The target is the putative ABC transporter ATP-binding protein YhcG from Marinococcus: MITFDGVTKKFLNHTALENVTIEIPAKGVTGVVGENGSGKSTLLKLAGGLLRPDKGEVTYKGAPVSRKDSSRIAYLSENDHIYAFFRIDELINYQASQFPDFNKQRAYDMLDFMNLDPAQRIKTLSKGNRGRVKIVVTLAREAELLLLDEPLSGLDPIVRRSIIQSLVSFVDVEAQGVLISTHEVSEMDPLLDRVLVLRQQHVLDMEDSEAIREQFGVDTAGWMEHIYARERNVY

The starting binder is a nanobody, numbered sequentially and not by an antibody scheme: QLQLVESGGGLVQAGGSMRLSCAASRNINRWLMGWHRQAPGKQRELVAKILLFYPDYADSVKGRFTISRDNTKNTVYLQMNSLKVEDTAVYYCAAYYRARGKDYWGQGTQVTVSS

Predicted structure:
Amino acid sequence: MITFDGVTKKFLNHTALENVTIEIPAKGVTGVVGENGSGKSTLLKLAGGLLRPDKGEVTYKGAPVSRKDSSRIAYLSENDHIYAFFRIDELINYQASQFPDFNKQRAYDMLDFMNLDPAQRIKTLSKGNRGRVKIVVTLAREAELLLLDEPLSGLDPIVRRSIIQSLVSFVDVEAQGVLISTHEVSEMDPLLDRVLVLRQQHVLDMEDSEAIREQFGVDTAGWMEHIYARERNVY
Amino acid sequence: QLQLVESGGGLVQAGGSMRLSCAASRNINRWLMGWHRQAPGKQRELVAKILLFYPDYADSVKGRFTISRDNTKNTVYLQMNSLKVEDTAVYYCAAYYRARGKDYWGQGTQVTVSS
């Protein structure tokens, strides 16, 4: 269980999250959904201990999260520059040296799954194939919690599909927790166990994906429209 | 654990159609599901598989067979059209959970295509 208790996070000239209180299950796949600028990345970083709240507390399994949790939590980085001079196999060796929980065999199994050549240099890869490599090194971590910040953003449909298929094939959702942020939920919907809706720095709602379909009779996008309409009427 | 039960097999004339069903004992929405078959004296071979909504087929059945799923019933289907005598086999439903390296198999259902 990841718990936010009265959490506010501010940067210089803006509030990224305001008075967030929510409990997120530590297992299964949670979609963090909202428009760009709604606080998605900040929420993931707070959950991972990469940021400290200005107010309130974030706990994981009853203990305050901190940077020490990096041994149990894997965060998908959008930064490619540190990897550019490696071959894929060299990057795998480097990751294995930095993270005791890195599984090299899983990494190579995933490269085969995605039809990637371990001998290829990262700087020669397409944007799509660099995205696939980032997924490989992240999911090769045997972490308790995986934090994926916009993992499909800016990628073509074929690459997005291969990443979704990798998540389904290589993540053990009965043993691991996944938080995936996105501003477009349709492709992610089949993957999600639950949906957390962010808007304008606030958590609006969280609901199980099965309950959305059964009780509301709509897909996740339709449910989000209902939530947005509800919030306009409550003001 | 996961249990798989196939149904819908039987005798059918060449050129006919048949639909197999595989009922799972639990939610399979994110599982890689597949159909395999084993003809007498031959090794078991993949016929079709489906991950989420992405099907894939063996060349020998493309255009004739369709794999699908109904996640509300935890059921996977194999629609077999334009059946040939060569399609005679025991058909097995399989579920693959690659994250733990586990495969689950049904007991199989016999399909016999007569000339």
């Amino acid at each position: 269980m990841i718990t936010f208790d009265g959490v506010t996070k501010k940067f210089l000239n803006h509030t990224a999250l305001e008075n967030v209180t929510i409990e997120i299950p530590a297992k299964g796949v949670t979609g963090v959904v909202g428009e760009n600028g709604s606080g998605k990345s900040t929420l993931l970083k707070l959950a991972g201990g990469l940021l400290r709240p200005d107010k309130g507390e974030v706990t994981y399994k009853g203990a305050p999260v901190s940077r020490k949790d990096s041994s149990r939590i894997a965060y998908l980085s959008e930064n490619d520059h540190i990897y550019a001079f490696f071959r894929i196999d060299e990057l795998i060796n480097y990751q294995a040296s930095q993270f005791p929980d890195f599984n090299k065999q899983r990494a190579y199994d995933m490269l085969d799954f995605m039809n990637l050549d371990p001998a290829q240099r990262i700087k020669t890869l397409s944007k799509g194939n660099r995205g696939r490599v980032k997924i490989v090194v992240t999911l090769a971590r045997e972490a308790e919690l995986l934090l994926l910040d916009e993992p499909l953003s800016g990628l073509d449909p074929i690459v997005r599909r291969s990443i979704i298929q990798s998540l389904v094939s290589f993540v053990d959702v009965e043993a691991q927790g996944v938080l995936i942020s996105t501003h477009e939920v349709s492709e992610m919907d089949p993957l999600l166990d639950r949906v957390l809706v962010l808007r304008q720095q606030h958590v609006l709602d969280m609901e199980d994906s099965e309950a959305i379909r059964e009780q509301f009779g709509v897909d996740t996008a339709g449910w989000m429209e209902h939530i947005y309409a509800r919030e306009r009427n409550v003001y | 654990q996961l249990q798989l039960v196939e149904s819908g097999g039987g005798l059918v004339q060449a050129g006919g159609s048949m639909r197999l069903s595989c009922a799972a004992s639990r939610n399979i929405n994110r599982w890689l599901m597949g159909w395999h078959r084993q003809a007498p004296g031959k090794q078991r071979e993949l016929v079709a598989k489906i991950l989420l909504f992405y099907p894939d087929y063996a060349d020998s059945v493309k255009g004739r067979f369709t794999i699908s799923r109904d996640n509300t019933k935890n059921t996977v289907y194999l629609q077999m059209n334009s059946l040939k005598v060569e399609d005679t086999a025991v058909y097995y439903c399989a579920a693959y959970y690659r994250a733990r390296g586990k495969d689950y198999w049904g007991q199989g259902t016999q399909v016999t295509v007569s000339s």

The site on YhcG combines a helical surface, including Q165, V168, F170, P190 and L191, with loops bearing the acidic D172, E174 and D193. The nanobody's CDR2 rests on the helices, CDR1 offers arginines to the acids, and CDR3 lies along the target's S169 to E174. All structures and outcomes here are computed predictions, untested by experiment. Each mutant is made from, and compared with, the best design so far, called the template.

Grafting Y to L at position 54 and Y to T at position 97 onto the template is predicted to loosen its grip. In the template, Y54 lies against the target's R161 and Q165, while Y97 touches and hydrogen-bonds to the target's D172. The mutant has no reliable pose, and the loss of either ring could be responsible.

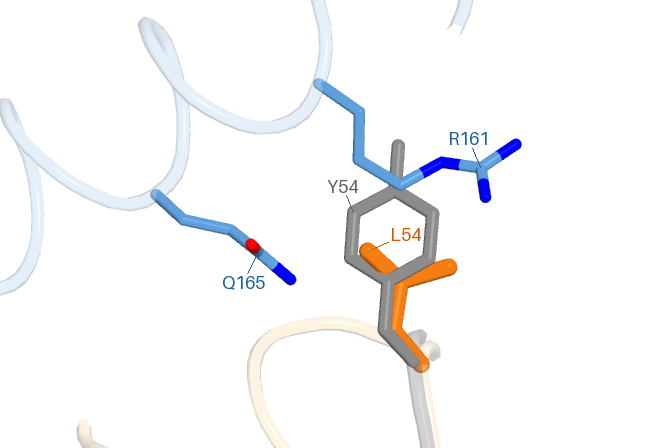
Y to L at position 54, overlaid on the template's pose, with the old side chain gray, the new one orange and target R161 and Q165 blue. Here and below, any dashes link polar atoms that lie close in one sampled model; a bond that most other predictions lack is treated as absent in the text.

In the presence of R to F at position 26, predicted binding appears essentially unaffected. This CDR1 residue gives up a salt bridge to the target's E174 and finds no steady replacement. Elsewhere, the binder's R100 settles against E174 and Y97 loses its hydrogen bond. The bridge seems dispensable, but the template keeps R26.

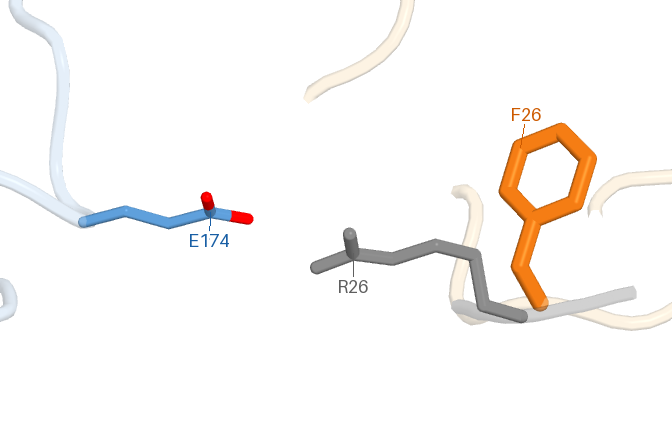
R to F at position 26, beside target E174.

As a variant of the template, R to L at position 30 is a weaker predicted binder. R30 pairs with the target's D193, leans on its L191 and hydrogen-bonds to that residue's backbone. Leucine can supply neither polar interaction, which may be why the mutant cannot be placed with confidence.

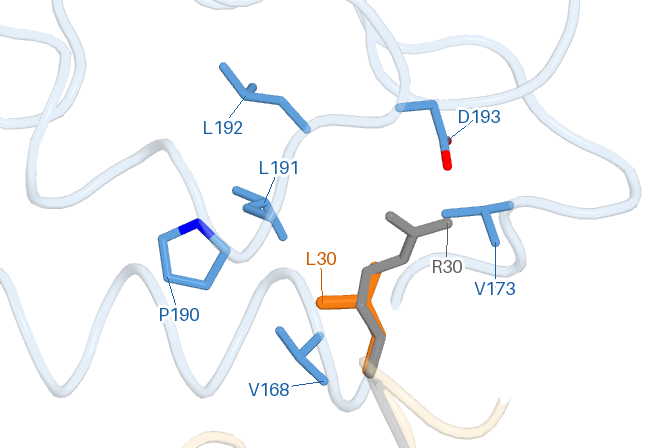
R to L at position 30, overlaid on the template's pose near target L191 and D193.

Introducing A to R at position 99 loosens the modelled grip. A99, in CDR3, forms a backbone-to-backbone hydrogen bond with the target's S169 and sits against its F170 and D172. No dependable pose emerges with arginine; so close an approach may leave little room for a long side chain.

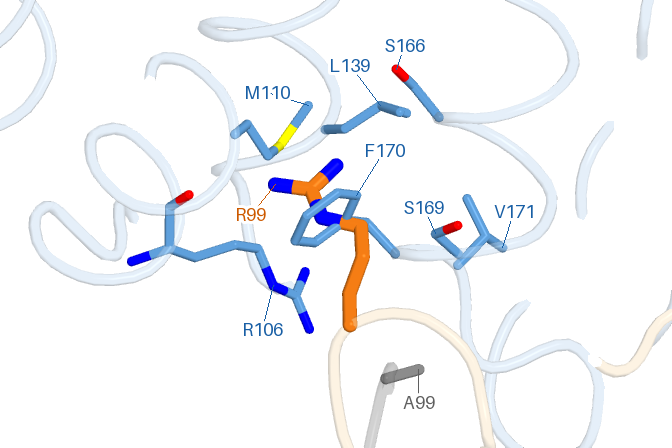
A to R at position 99, overlaid on the template's pose near target S169 and F170.

With Y to F at position 54 and Y to R at position 97, predicted binding appears diminished. The first mutation removes a hydroxyl beside the target's R161 and Q165, and the second replaces the ring on its D172. Arginine might seem suited to that acid, but the mutant's placement is uncertain and the two effects cannot be separated.

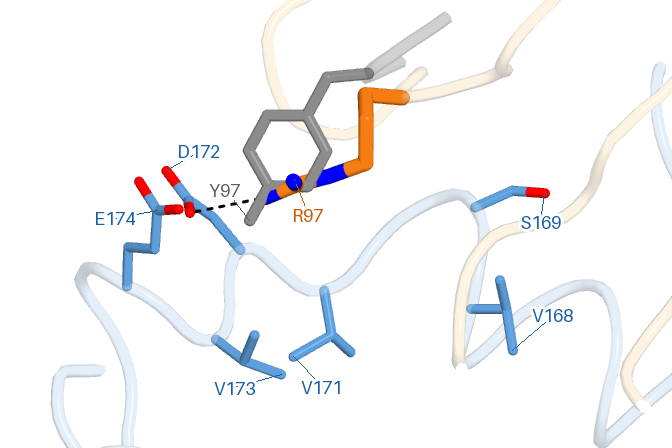
Y to R at position 97, near target V171, D172 and E174.

The mutant combining N to P at position 29 with L to D at position 51 is expected to bind more weakly. N29 only grazes the target's R213, whereas L51 rests on its Q165 and V168. A carboxylate beside valine could be costly, as could a proline constraining CDR1, and there is no trustworthy pose to help distinguish them.

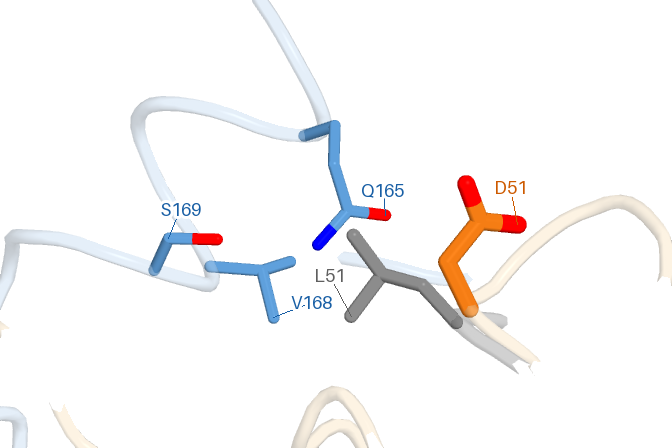
L to D at position 51, near target Q165, V168 and S169.

Grafting A to N at position 99 onto the template weakens its predicted hold. Alanine's close fit along the target's S169 and F170 gives way to an ill-defined complex. Asparagine is neutral, so size is a likelier common explanation than charge for both results at this position.

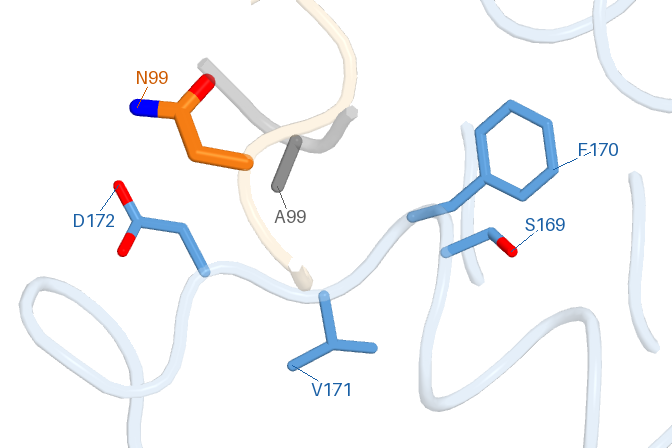
A to N at position 99, alongside target S169 to D172.

In the presence of F to I at position 53, computed binding appears reduced. The CDR2 phenylalanine lies on the target's P190, a familiar pairing of aromatic ring and proline. With isoleucine in this template, no convincing binding mode is found.

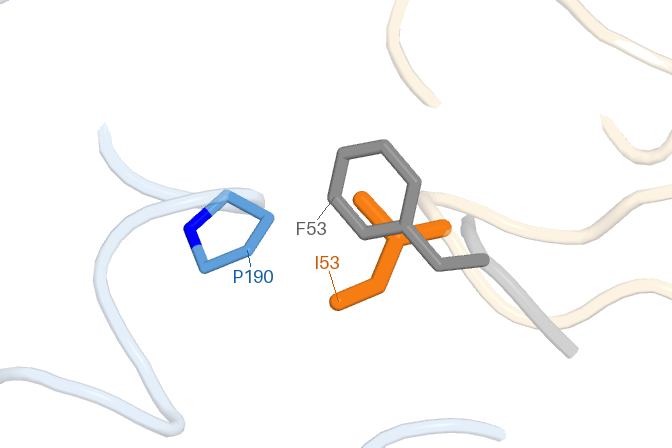
F to I at position 53, beside target P190.

As a variant of the template, R to S at position 30 is a weaker predicted binder. Its position on the target is unresolved. Serine can form hydrogen bonds, but it is uncharged and probably too short to replace arginine's links to the target's L191 and D193.

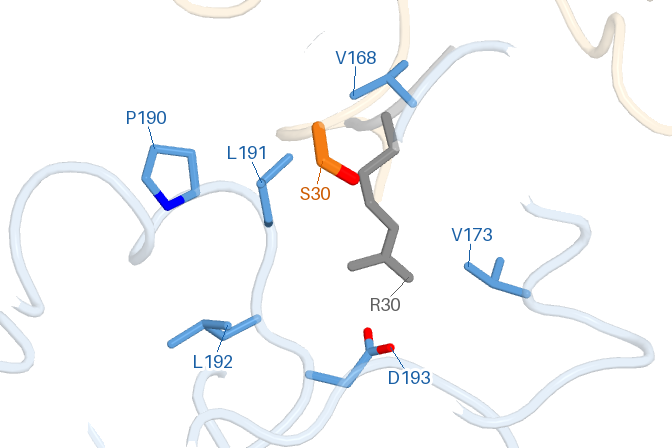
R to S at position 30, near target L191 and D193.

Grafting M to V at position 33 together with F to I at position 53 improves the predicted grip. Neither residue at 33 makes steady contact with the target, and I53 takes over the contact with its P190. The binder's Y97 shifts its hydrogen bond from the target's D172 to the V171 backbone. Since I53 alone fares worse, V33 makes the difference in this pairing, perhaps by altering how the binder's loops are supported. Both mutations enter the template.

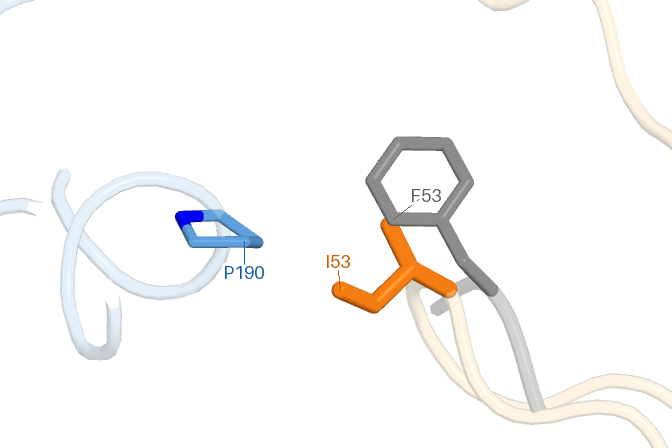
F to I at position 53 in the double mutant, beside target P190.

With Y to H at position 97, modelled binding appears diminished. Histidine loses the hydrogen bond to the target's V171 backbone and only brushes V171 and D172, while the binder's I53 parts from the target's P190. The smaller ring probably lacks tyrosine's reach.

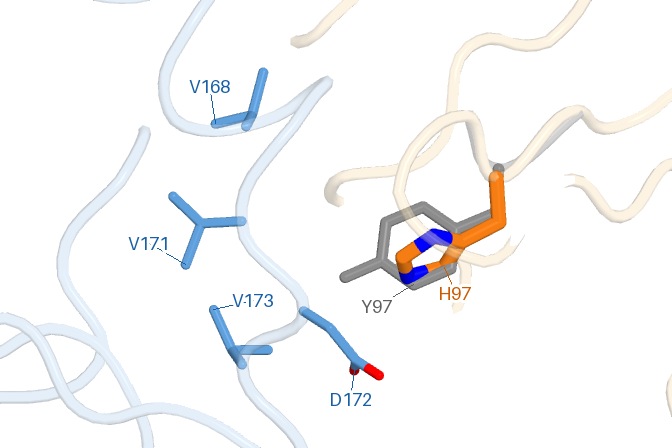
Y to H at position 97, near target V171 and D172.

The mutant carrying R to Y at position 30 is predicted to be a far weaker binder. In this template, R30 lies against the target's V168 and V173 while engaging its L191 backbone and D193. Tyrosine yields no credible pose. Like leucine and serine, it lacks the flexible stem and positive tip that this spot seems to require.

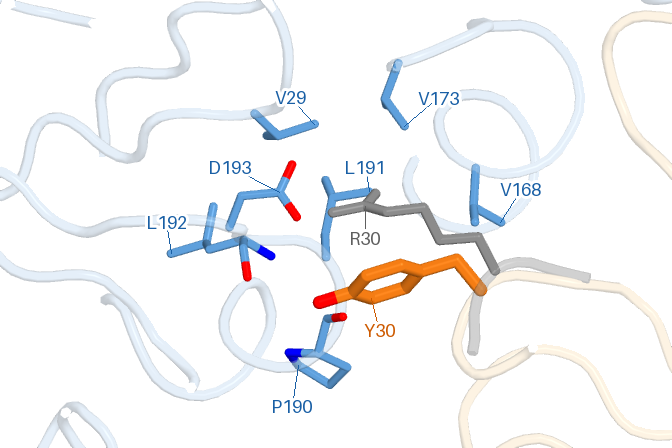
R to Y at position 30, overlaid on the template's pose among target V168, V173, L191 and D193.

Introducing N to R at position 29 tightens the computed grip. Asparagine has no steady contact here, whereas arginine hydrogen-bonds to the backbone of the target's P190 and forms a salt bridge with its D193. That acid now has two neighbouring arginines as partners, a plausible source of the gain. R29 joins the template.

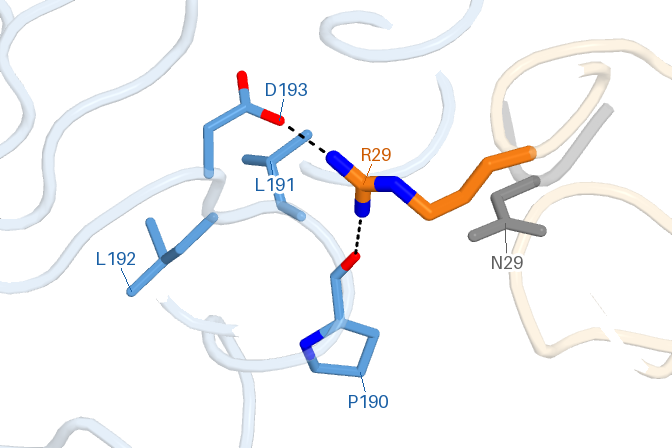
N to R at position 29, near target P190 and D193.

In the presence of R to Y at position 100, predicted binding appears weakened. R100 forms salt bridges with the target's D172 and E174, but tyrosine offers only a hydrogen bond to E174. The binder's R98 and A99 also lose their links to the target's S169. A new hydrogen bond from R29 to the target's L192 backbone apparently does not compensate.

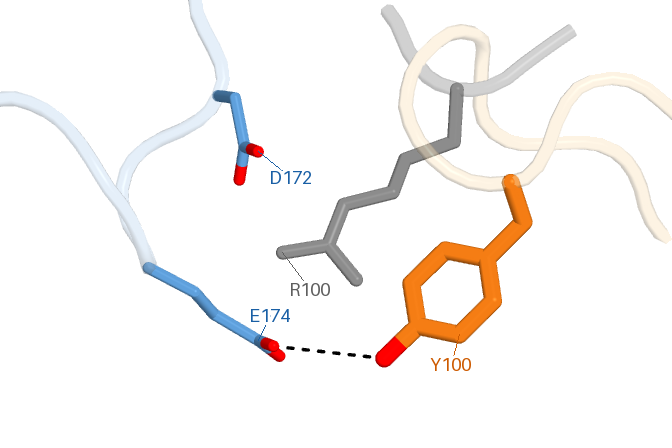
R to Y at position 100, beside target D172 and E174.

As a variant of the template, D to L at position 103 is a stronger predicted binder. Neither side chain steadily touches the target. The binder's Y97 trades its bond to the target's V171 for packing and hydrogen bonding with D172, and R100 stops packing against the target's E174. Removing a negative charge may reshape CDR3 or ease its approach to an acidic surface, but the contacts do not settle the cause. L103 is carried forward.

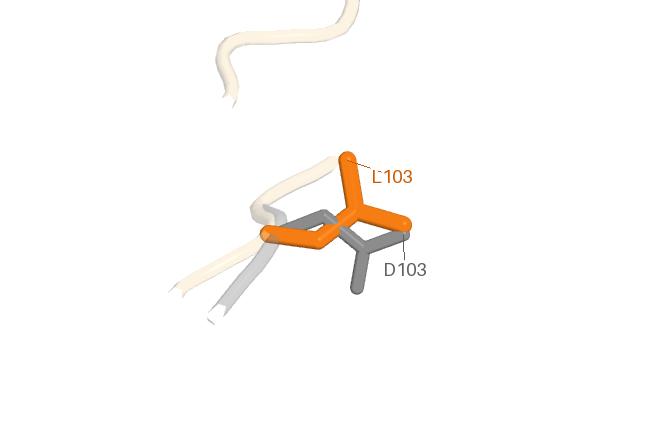
D to L at position 103, with no target residue near enough to draw.

Grafting L to F at position 52 onto the template loosens its modelled grip. Leucine rests on the target's V168, and phenylalanine additionally reaches its I164, P190 and L191. These contacts do not explain the decline, although the ring may crowd the surface it covers.

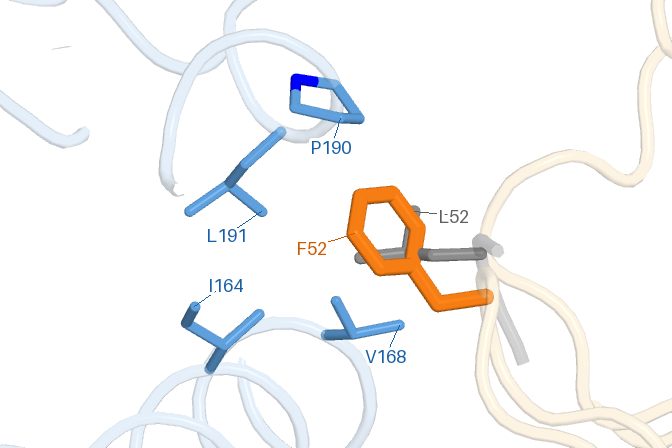
L to F at position 52, among target I164, V168, P190 and L191.

With Y to F at position 96, predicted binding appears about the same. Neither ring makes lasting contact with the target, so the hydroxyl seems to matter little. The template keeps Y96.

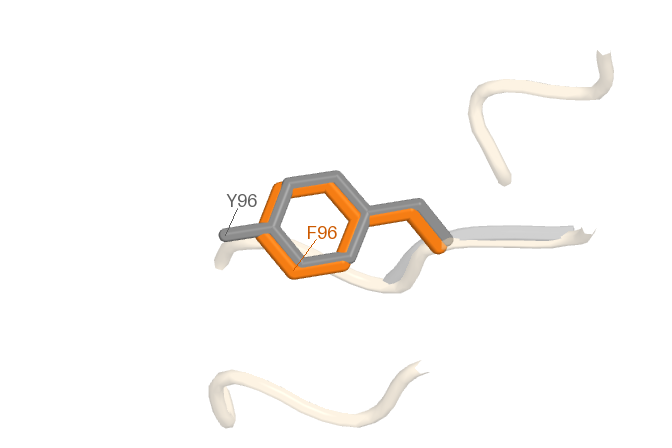
Y to F at position 96, with no target residue close enough to show.

The best design carries R29, V33, I53 and L103, has a confidently modelled interface, and is predicted to bind far better than the start: QLQLVESGGGLVQAGGSMRLSCAASRNIRRWLVGWHRQAPGKQRELVAKILLIYPDYADSVKGRFTISRDNTKNTVYLQMNSLKVEDTAVYYCAAYYRARGKLYWGQGTQVTVSS

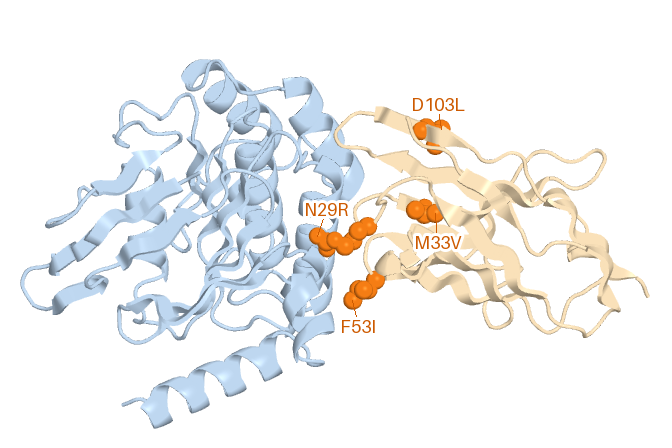
The final complex, with the target pale blue, the binder pale orange and side chains that differ from the start as orange spheres.

The predictions favor a binder that meets this target's acids with arginines: R29 and R30 at D193, and R100 at D172 and E174. On the target's helices, they favor moderately sized hydrophobic side chains, L51 and L52 against V168 and I53 against P190, the last only when the binder also carries V33. The binder's Y54 covers the target's R161 and Q165, though it is never varied alone. In CDR3, the preferred arrangement has Y97 reaching the target's D172, R98 lying on its F113, S169 and F170, and a small A99 beside its backbone, with leucine preferred to aspartate at 103, outside the interface. The changes to avoid are removing the charge at binder position 30 or 100, enlarging 52 or 99, and shortening 97.